# Side-chain requirements of a minibinder against RNA polymerase subunit sigma-24

A protein surface that mixes hydrophobic side chains with charged ones sets a binder two tasks: covering the nonpolar area, and leaving nearby polar groups with either water or a partner. The site examined here, on RNA polymerase subunit sigma-24 from Actinomycetota, posed this problem with leucines and aromatic rings alongside arginines and acidic residues.

Target sequence, possibly one domain of the protein: MPEQGAGSADDSLLPGDTHSVVNRYESMVYGIAVTHTKCRGDADDVYQEVFLTYHRRQPEFNDEEHRRAWLITTTLNCARRSAQSSWRTRVVPLTPGVVVDTGADFTLATDEQNVLFRALRDLPETQRSVVYLFYFEDLPVARIAELLDVEPGTVKVRLSRGRAQMRELLLGGLFDE

Starting 66-residue helical minibinder: SIIDFLRLIAEAARTDLEVARRLVRLMFDLLSPEELPRVLAIFSKRASPEDTSIVRSLFEEDEENQ

Here is the predicted structure of the unmutated complex.
């Protein structure tokens, strides 16, 4: 048997069943959803829609990076539709056990655990997206450009502006001399 | 505030070290090399010794990799 070279099947594609994919990517998908929607109910809806879409469509991928990119793009698209669409699909059942936002009330308080969320929330969406993907998902500029269907120069400008805004929000006044 | 951001980094290090390292990289890109020691000095005066130690370890580790 010939030896597998670099970039062979060993590190190119992981198990693709829905359960495995959810376990692998749930934090990424939820993080994007929370950052790009107005409330946790909308974020939960986006999270569920992304993985239901994955399950139903059974998409095929060339490698694991391709699957990850598909999930990122799908999540961003779902979040944008949720942020701008009507509320007619939002259903809040009378069953108390369906509400899933019970453990997060202290993270919405004024303690320091919320400072990053507030800074990100104050960024325009286009800057927020590239800052999140670059720093929190560790994607290079070229990959972000492909994912967002923009030029790499546009990503660089958005990152530069996003960093400047985050700096002003977080550092403003500390060195007033 | 940046001091609150450093506290967030310390808290992240207790639950998910990979998240903490990503936040450190963001912090490096927000601050000049001259500003970082000044911010860390201010942090050490306001934060617990445990939080200060965690944060300094993370920034020292990242500098070695740079």

None of these binders was made or assayed, and all structures and effects on binding were predictions. In each round, a script chose mutations in the parent, meaning the best design up to that point.

## The contact faces of helices 1 to 3

Round 1 introduced R22K in binder helix 2, where arginine had rested against target F136 and hydrogen-bonded to its backbone. The mutation was predicted to boost binding and was carried forward. Lysine kept both interactions and added a salt bridge to target D138, while binder L8 loosened from target L116. The shorter cation may have fitted this polar edge better.

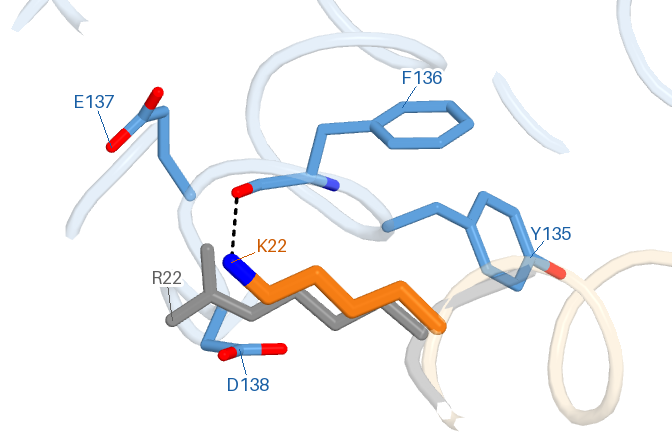
R22K near target Y135, F136 and D138, with the old side chain in gray, the new one in orange and target residues in blue. Each close-up shows one of several predicted models, with close polar atoms joined by dashes; the discussion ignores those that don't recur across predictions.

Round 2 combined L8V in helix 1 with L26Y in helix 2. L8 had grazed target Q113, V115 and L116, and L26 had lain against target Y135 and F136. The variant scored far below the parent. V8 met target V115, and Y26 additionally reached target V131 and M166, while binder F5 shifted from target L116 to A119. The larger, more polar tyrosine may have disturbed the fit, although its effect was not isolated.

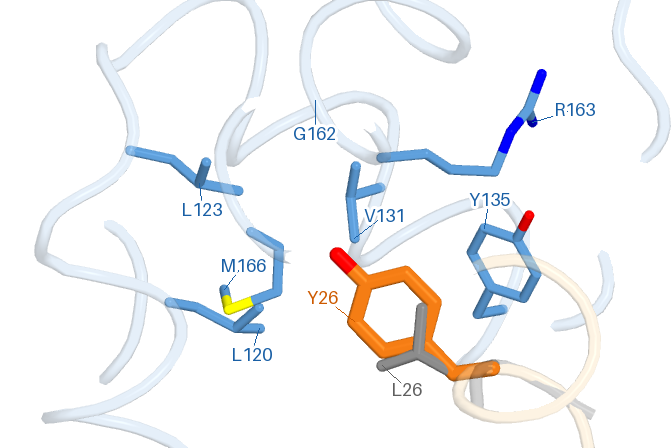
L26Y among target V131, Y135, R163 and M166.

In round 3, L8P replaced the same lightly engaged leucine, and V39D replaced a helix 3 valine that had contacted target F175. A large loss of binding was predicted. P8 lay against target N114 and L116, but D39 had no lasting partner. Binder I2 lost its backbone hydrogen bond to target L170, and binder I2 and L31 both left target L171. Proline can distort a helix and aspartate suits a hydrophobic contact poorly, so either could have been responsible.

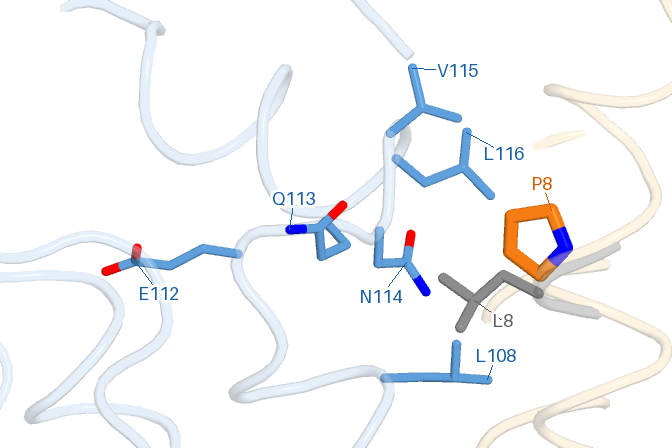
L8P beside target Q113, N114, V115 and L116.

Round 4 paired D4P with L30W. Binder D4 had touched target V115, while L30 had sat against target R163 and M166, with a backbone hydrogen bond to R167. The calculation strongly disfavored the pair. No reliable bound arrangement emerged, so helix strain from proline and crowding by tryptophan remained conjectures.

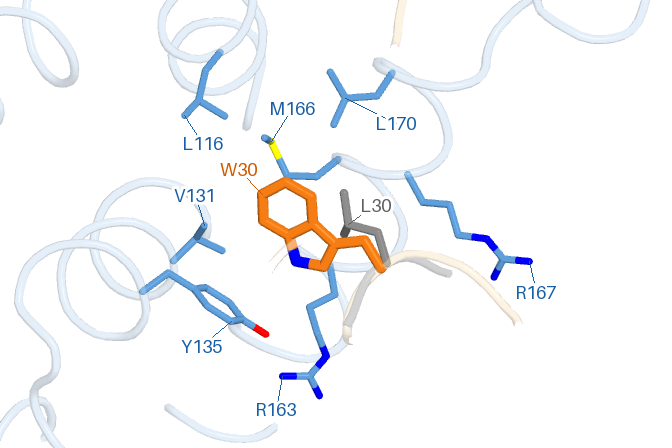
L30W with target Y135, R163, M166 and R167.

## Outlying positions and the Y135–F136 patch

Round 5 made S53A in helix 4, at a serine without persistent target contacts. Predicted binding was essentially unchanged, and the parent was retained. Alanine also stayed clear of the target, which probably explained the indifference.

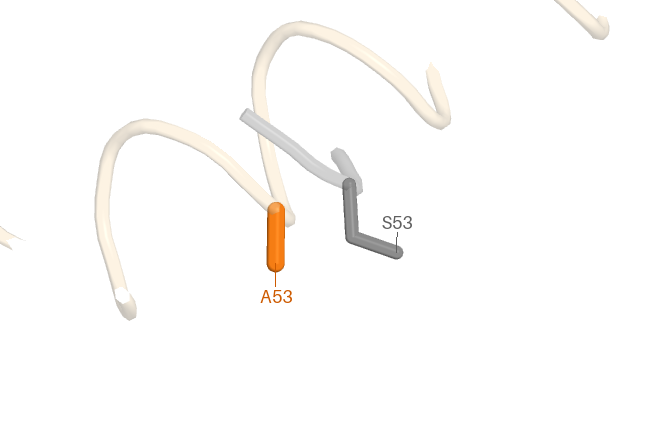
S53A, with no target residue near enough to be shown.

Round 6 placed V19T in helix 2, where valine had not steadily engaged the target. The variant scored level with the parent and was not kept. The added hydroxyl apparently found no partner across the interface.

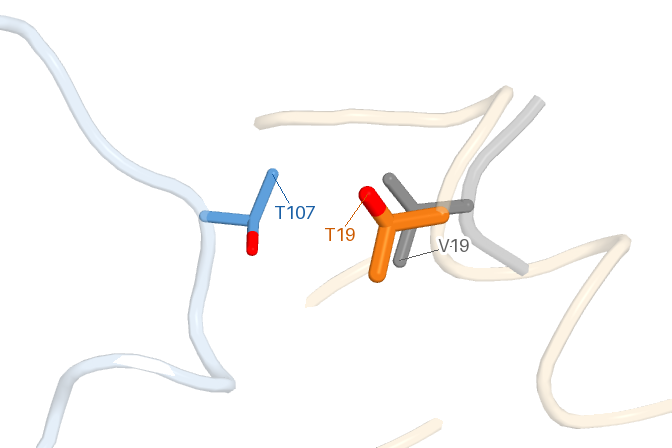
V19T in the vicinity of target T107.

Round 7 brought together L23V and D29L in helix 2. L23 had contacted target L116 and F136, and D29 had leaned on target Y135 and hydrogen-bonded to it. These mutations were expected to reduce affinity sharply. The complex could not be modelled with confidence. Leucine cannot supply the side-chain hydrogen bond, and valine is shorter and less suited to helices than leucine, so both may have contributed.

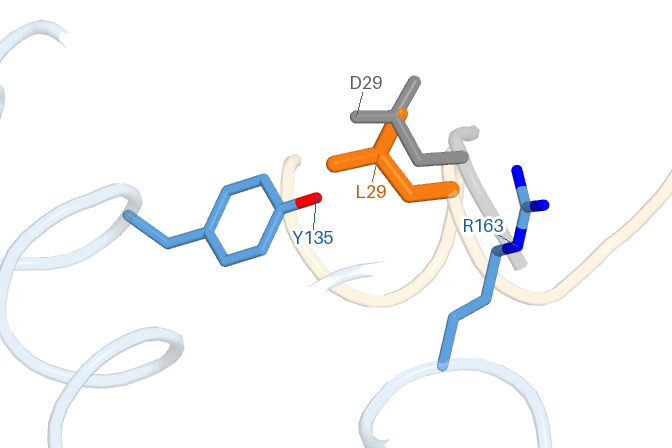
D29L next to target Y135 and R163.

Round 8 introduced L23M, at the leucine spanning target L116 and F136, and I42R, at a helix 3 isoleucine that had touched target F175. The combination was favored by the calculation and became the parent. M23 preserved both contacts, whereas R42 only brushed target L174, F175 and E177. Flexible methionine may have fitted the hydrophobic patch better, or arginine may have suited an exposed edge, but the contacts did not settle the matter.

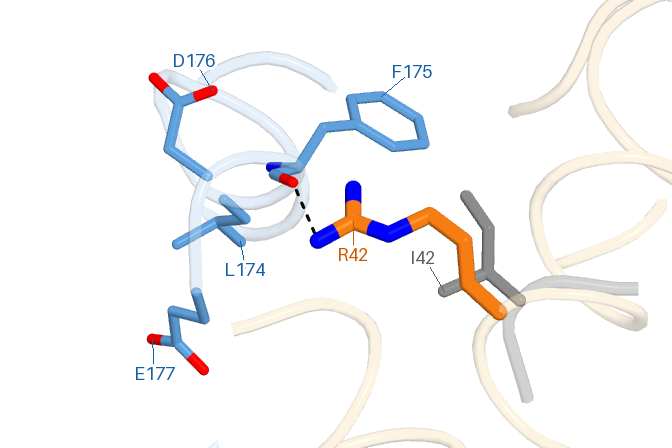
I42R alongside target L174, F175 and E177.

In round 9, E60A removed a helix 4 charge that had no regular partner on the target. Neither a gain nor a loss was predicted, and the parent stood. A60 likewise lay outside the interface, consistent with a minor role.

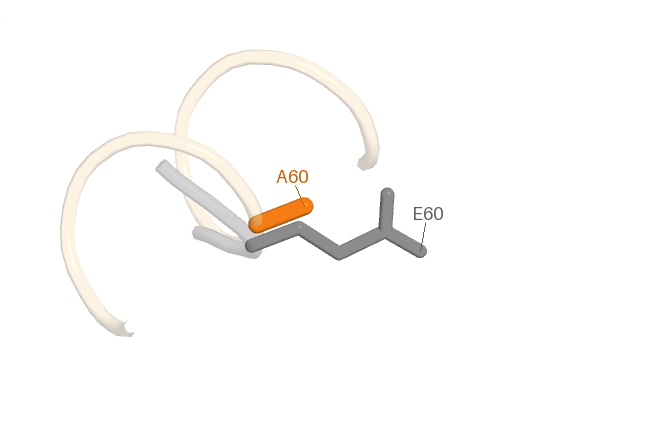
E60A, too far from the target for any of its residues to appear.

Round 10 coupled D29F with R42M, replacing the hydrogen-bond partner of target Y135 and the arginine that had skimmed target L174, F175 and E177. The pair was predicted to diminish binding greatly. F29 contacted target Y135 and R163, with a backbone hydrogen bond to the latter, and M42 met target L174. However, target Y135 lost both its hydrogen bond from position 29 and its contact with binder R25. The new contacts apparently failed to compensate.

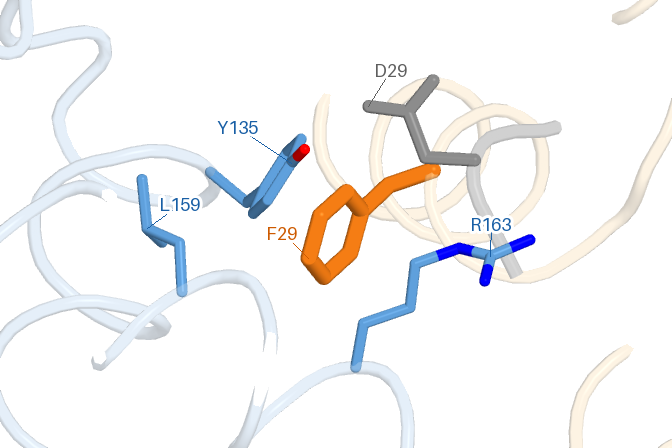
D29F with target Y135, L159 and R163.

Round 11 applied K22W to the lysine that lay against target F136 and bonded to its backbone; in this parent it no longer bridged to target D138. The variant fell far below the parent in the calculation. Tryptophan still touched F136 but lost the hydrogen bond. Binder L26 also left F136, and binder I2 lost its backbone bond to target L170, although binder L30 gained target L171. A bulky ring was probably a poor substitute for a slender, flexible hydrogen-bond donor.

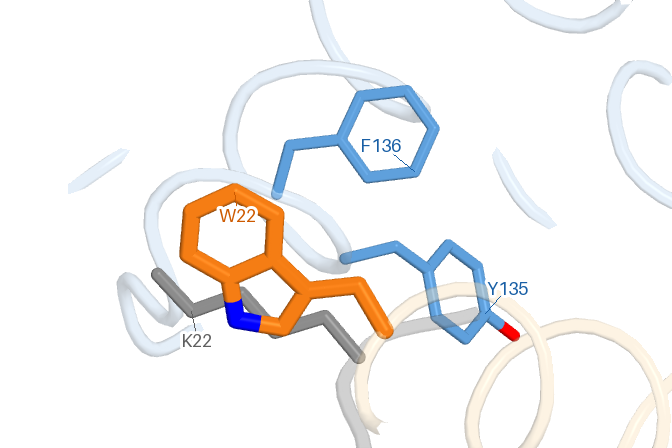
K22W beside target Y135 and F136.

## The rim and adjoining hydrophobic contacts

Round 12 made K45R in helix 3 and E63A in helix 4, where neither original residue had a stable target contact. The calculation showed no clear preference, so both were dropped. The replacements also remained unengaged, the likely reason for the neutral result.

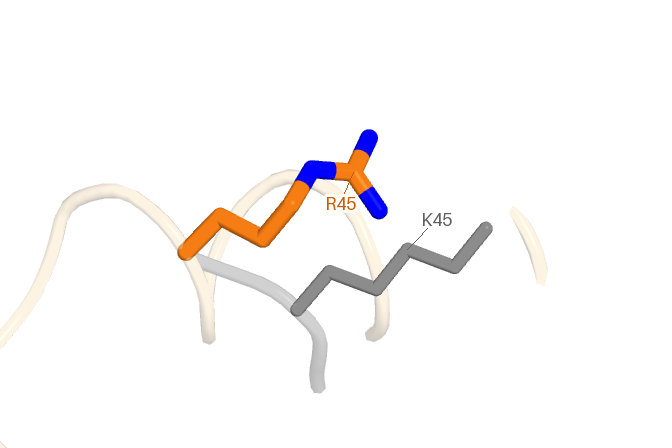
K45R, with no target residue within drawing distance.

Round 13 joined R25K to R46Q. Binder R25 had rested on target Y135 and formed a salt bridge with D138, while binder R46 had just reached target E177. Expected affinity stayed about the same, and the parent was kept. K25 held Y135 without the salt bridge, and Q46 had no lasting contact, suggesting that these charge interactions were dispensable.

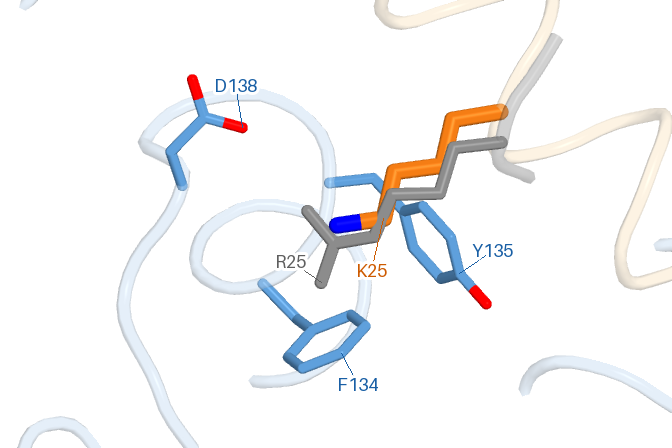
R25K near target F134, Y135 and D138.

Round 14 comprised S1N and M23V. The binder's terminal serine had lightly touched target V115 and L170, and M23 had contacted target L116 and F136. The result was a large predicted loss. V23 kept the same partners and N1 added only a glancing contact with target L169, so the contacts offered little explanation. Valine at position 23 had also featured in round 7, casting suspicion on its short, β-branched shape, though it was never tested alone.

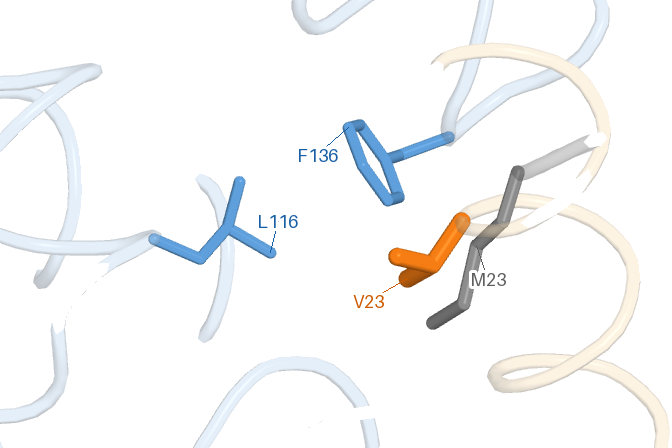
M23V with target L116 and F136.

In round 15, R42Y replaced the arginine at the fringe of target L174, F175 and E177. It scored on a par with the parent and was not adopted. Tyrosine made no sustained contact, implying that arginine had contributed little and pointing indirectly to L23M in round 8.

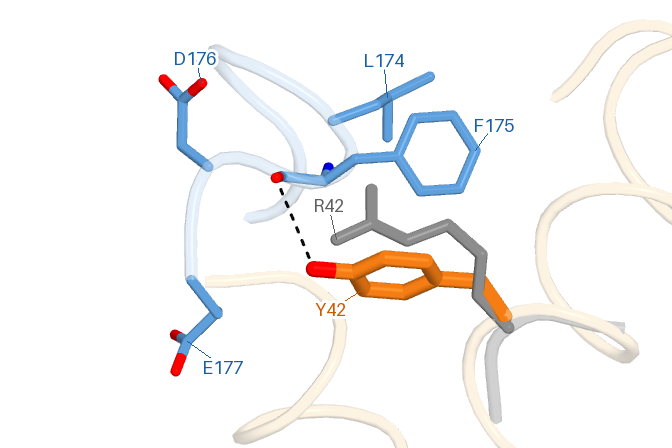
R42Y near target L174, F175 and E177.

Round 16 introduced D16N at a binder loop residue that had stood apart from the target. Modelled binding hardly moved, leaving the parent in place. N16 grazed target D105 and binder L8 settled against target L116, but these additions were apparently too minor to matter.

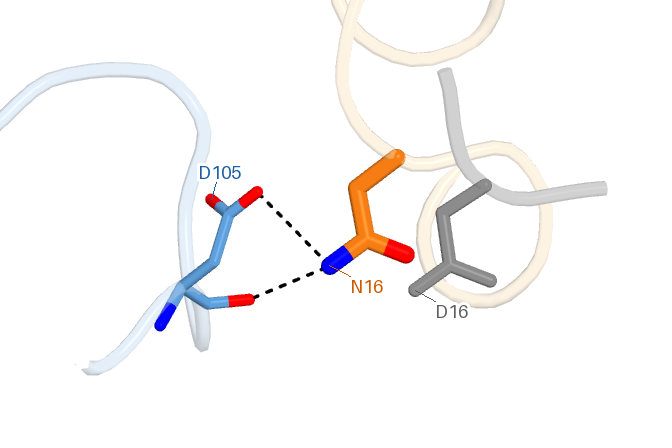
D16N close to target D105.

Round 17 combined S1D with R42M. S1 had made slight contact with target V115 and L170, as had R42 with target L174, F175 and E177. The calculation rated the variant about equal to the parent, which was retained. D1 added a faint contact with target L169, and M42 lay against target L174. This tolerance of methionine made D29F the likelier cause of the predicted loss in round 10.

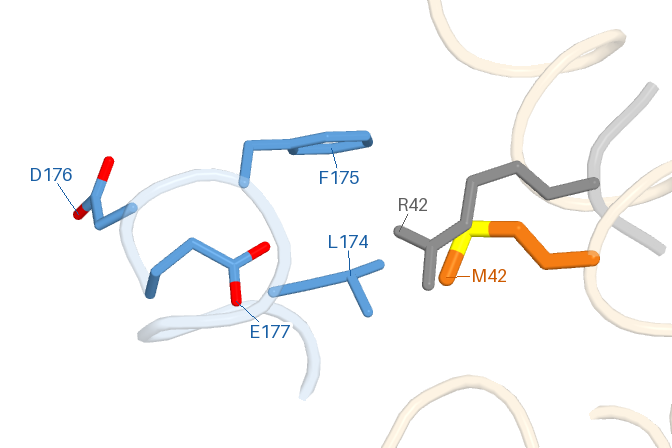
R42M alongside target L174, F175 and E177.

## The interface as a whole

The best design arose in round 8 and carried R22K, L23M and I42R. It scored far above the starting design, and its interface was predicted with confidence.

Final sequence: SIIDFLRLIAEAARTDLEVARKMVRLMFDLLSPEELPRVLARFSKRASPEDTSIVRSLFEEDEENQ

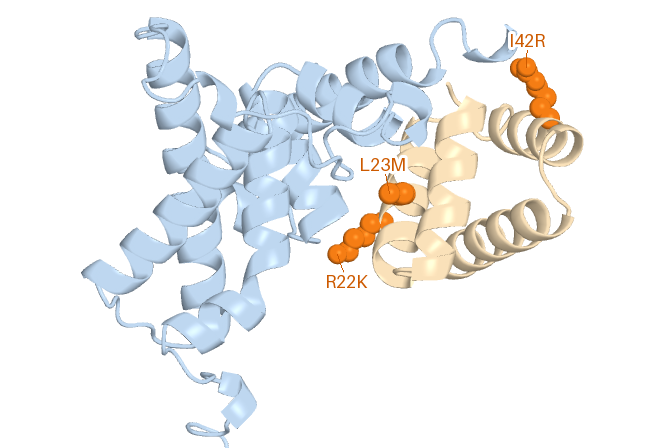
The final complex, with the target in pale blue, the binder in pale orange and the side chains changed by R22K, L23M and I42R as orange spheres.

The predictions favored an interface centered on binder helix 2. Position 22 was best served by a flexible donor to the backbone of target F136, with lysine preferred over arginine. Methionine at 23 spanned target L116 and F136, leucines at 26 and 30 covered target Y135, F136 and M166, and aspartate at 29 hydrogen-bonded to target Y135. The evidence for these four positions came only from paired mutations.

Around this center, binder I2, F5 and L31 supplied hydrophobic contacts, I2 bonded to the backbone of target L170, and binder E35 paired with target R167, although none of these was varied. Positions 25 and 42 and the outlying sites tolerated substitution. The calculation disfavored tryptophan at 22, as well as variants containing aromatics at 26, 29 or 30, leucine at 29, valine at 23, aspartate at 39 or proline in helix 1. Overall, the predictions favored moderately sized hydrophobic side chains and intact hydrogen bonds over added bulk.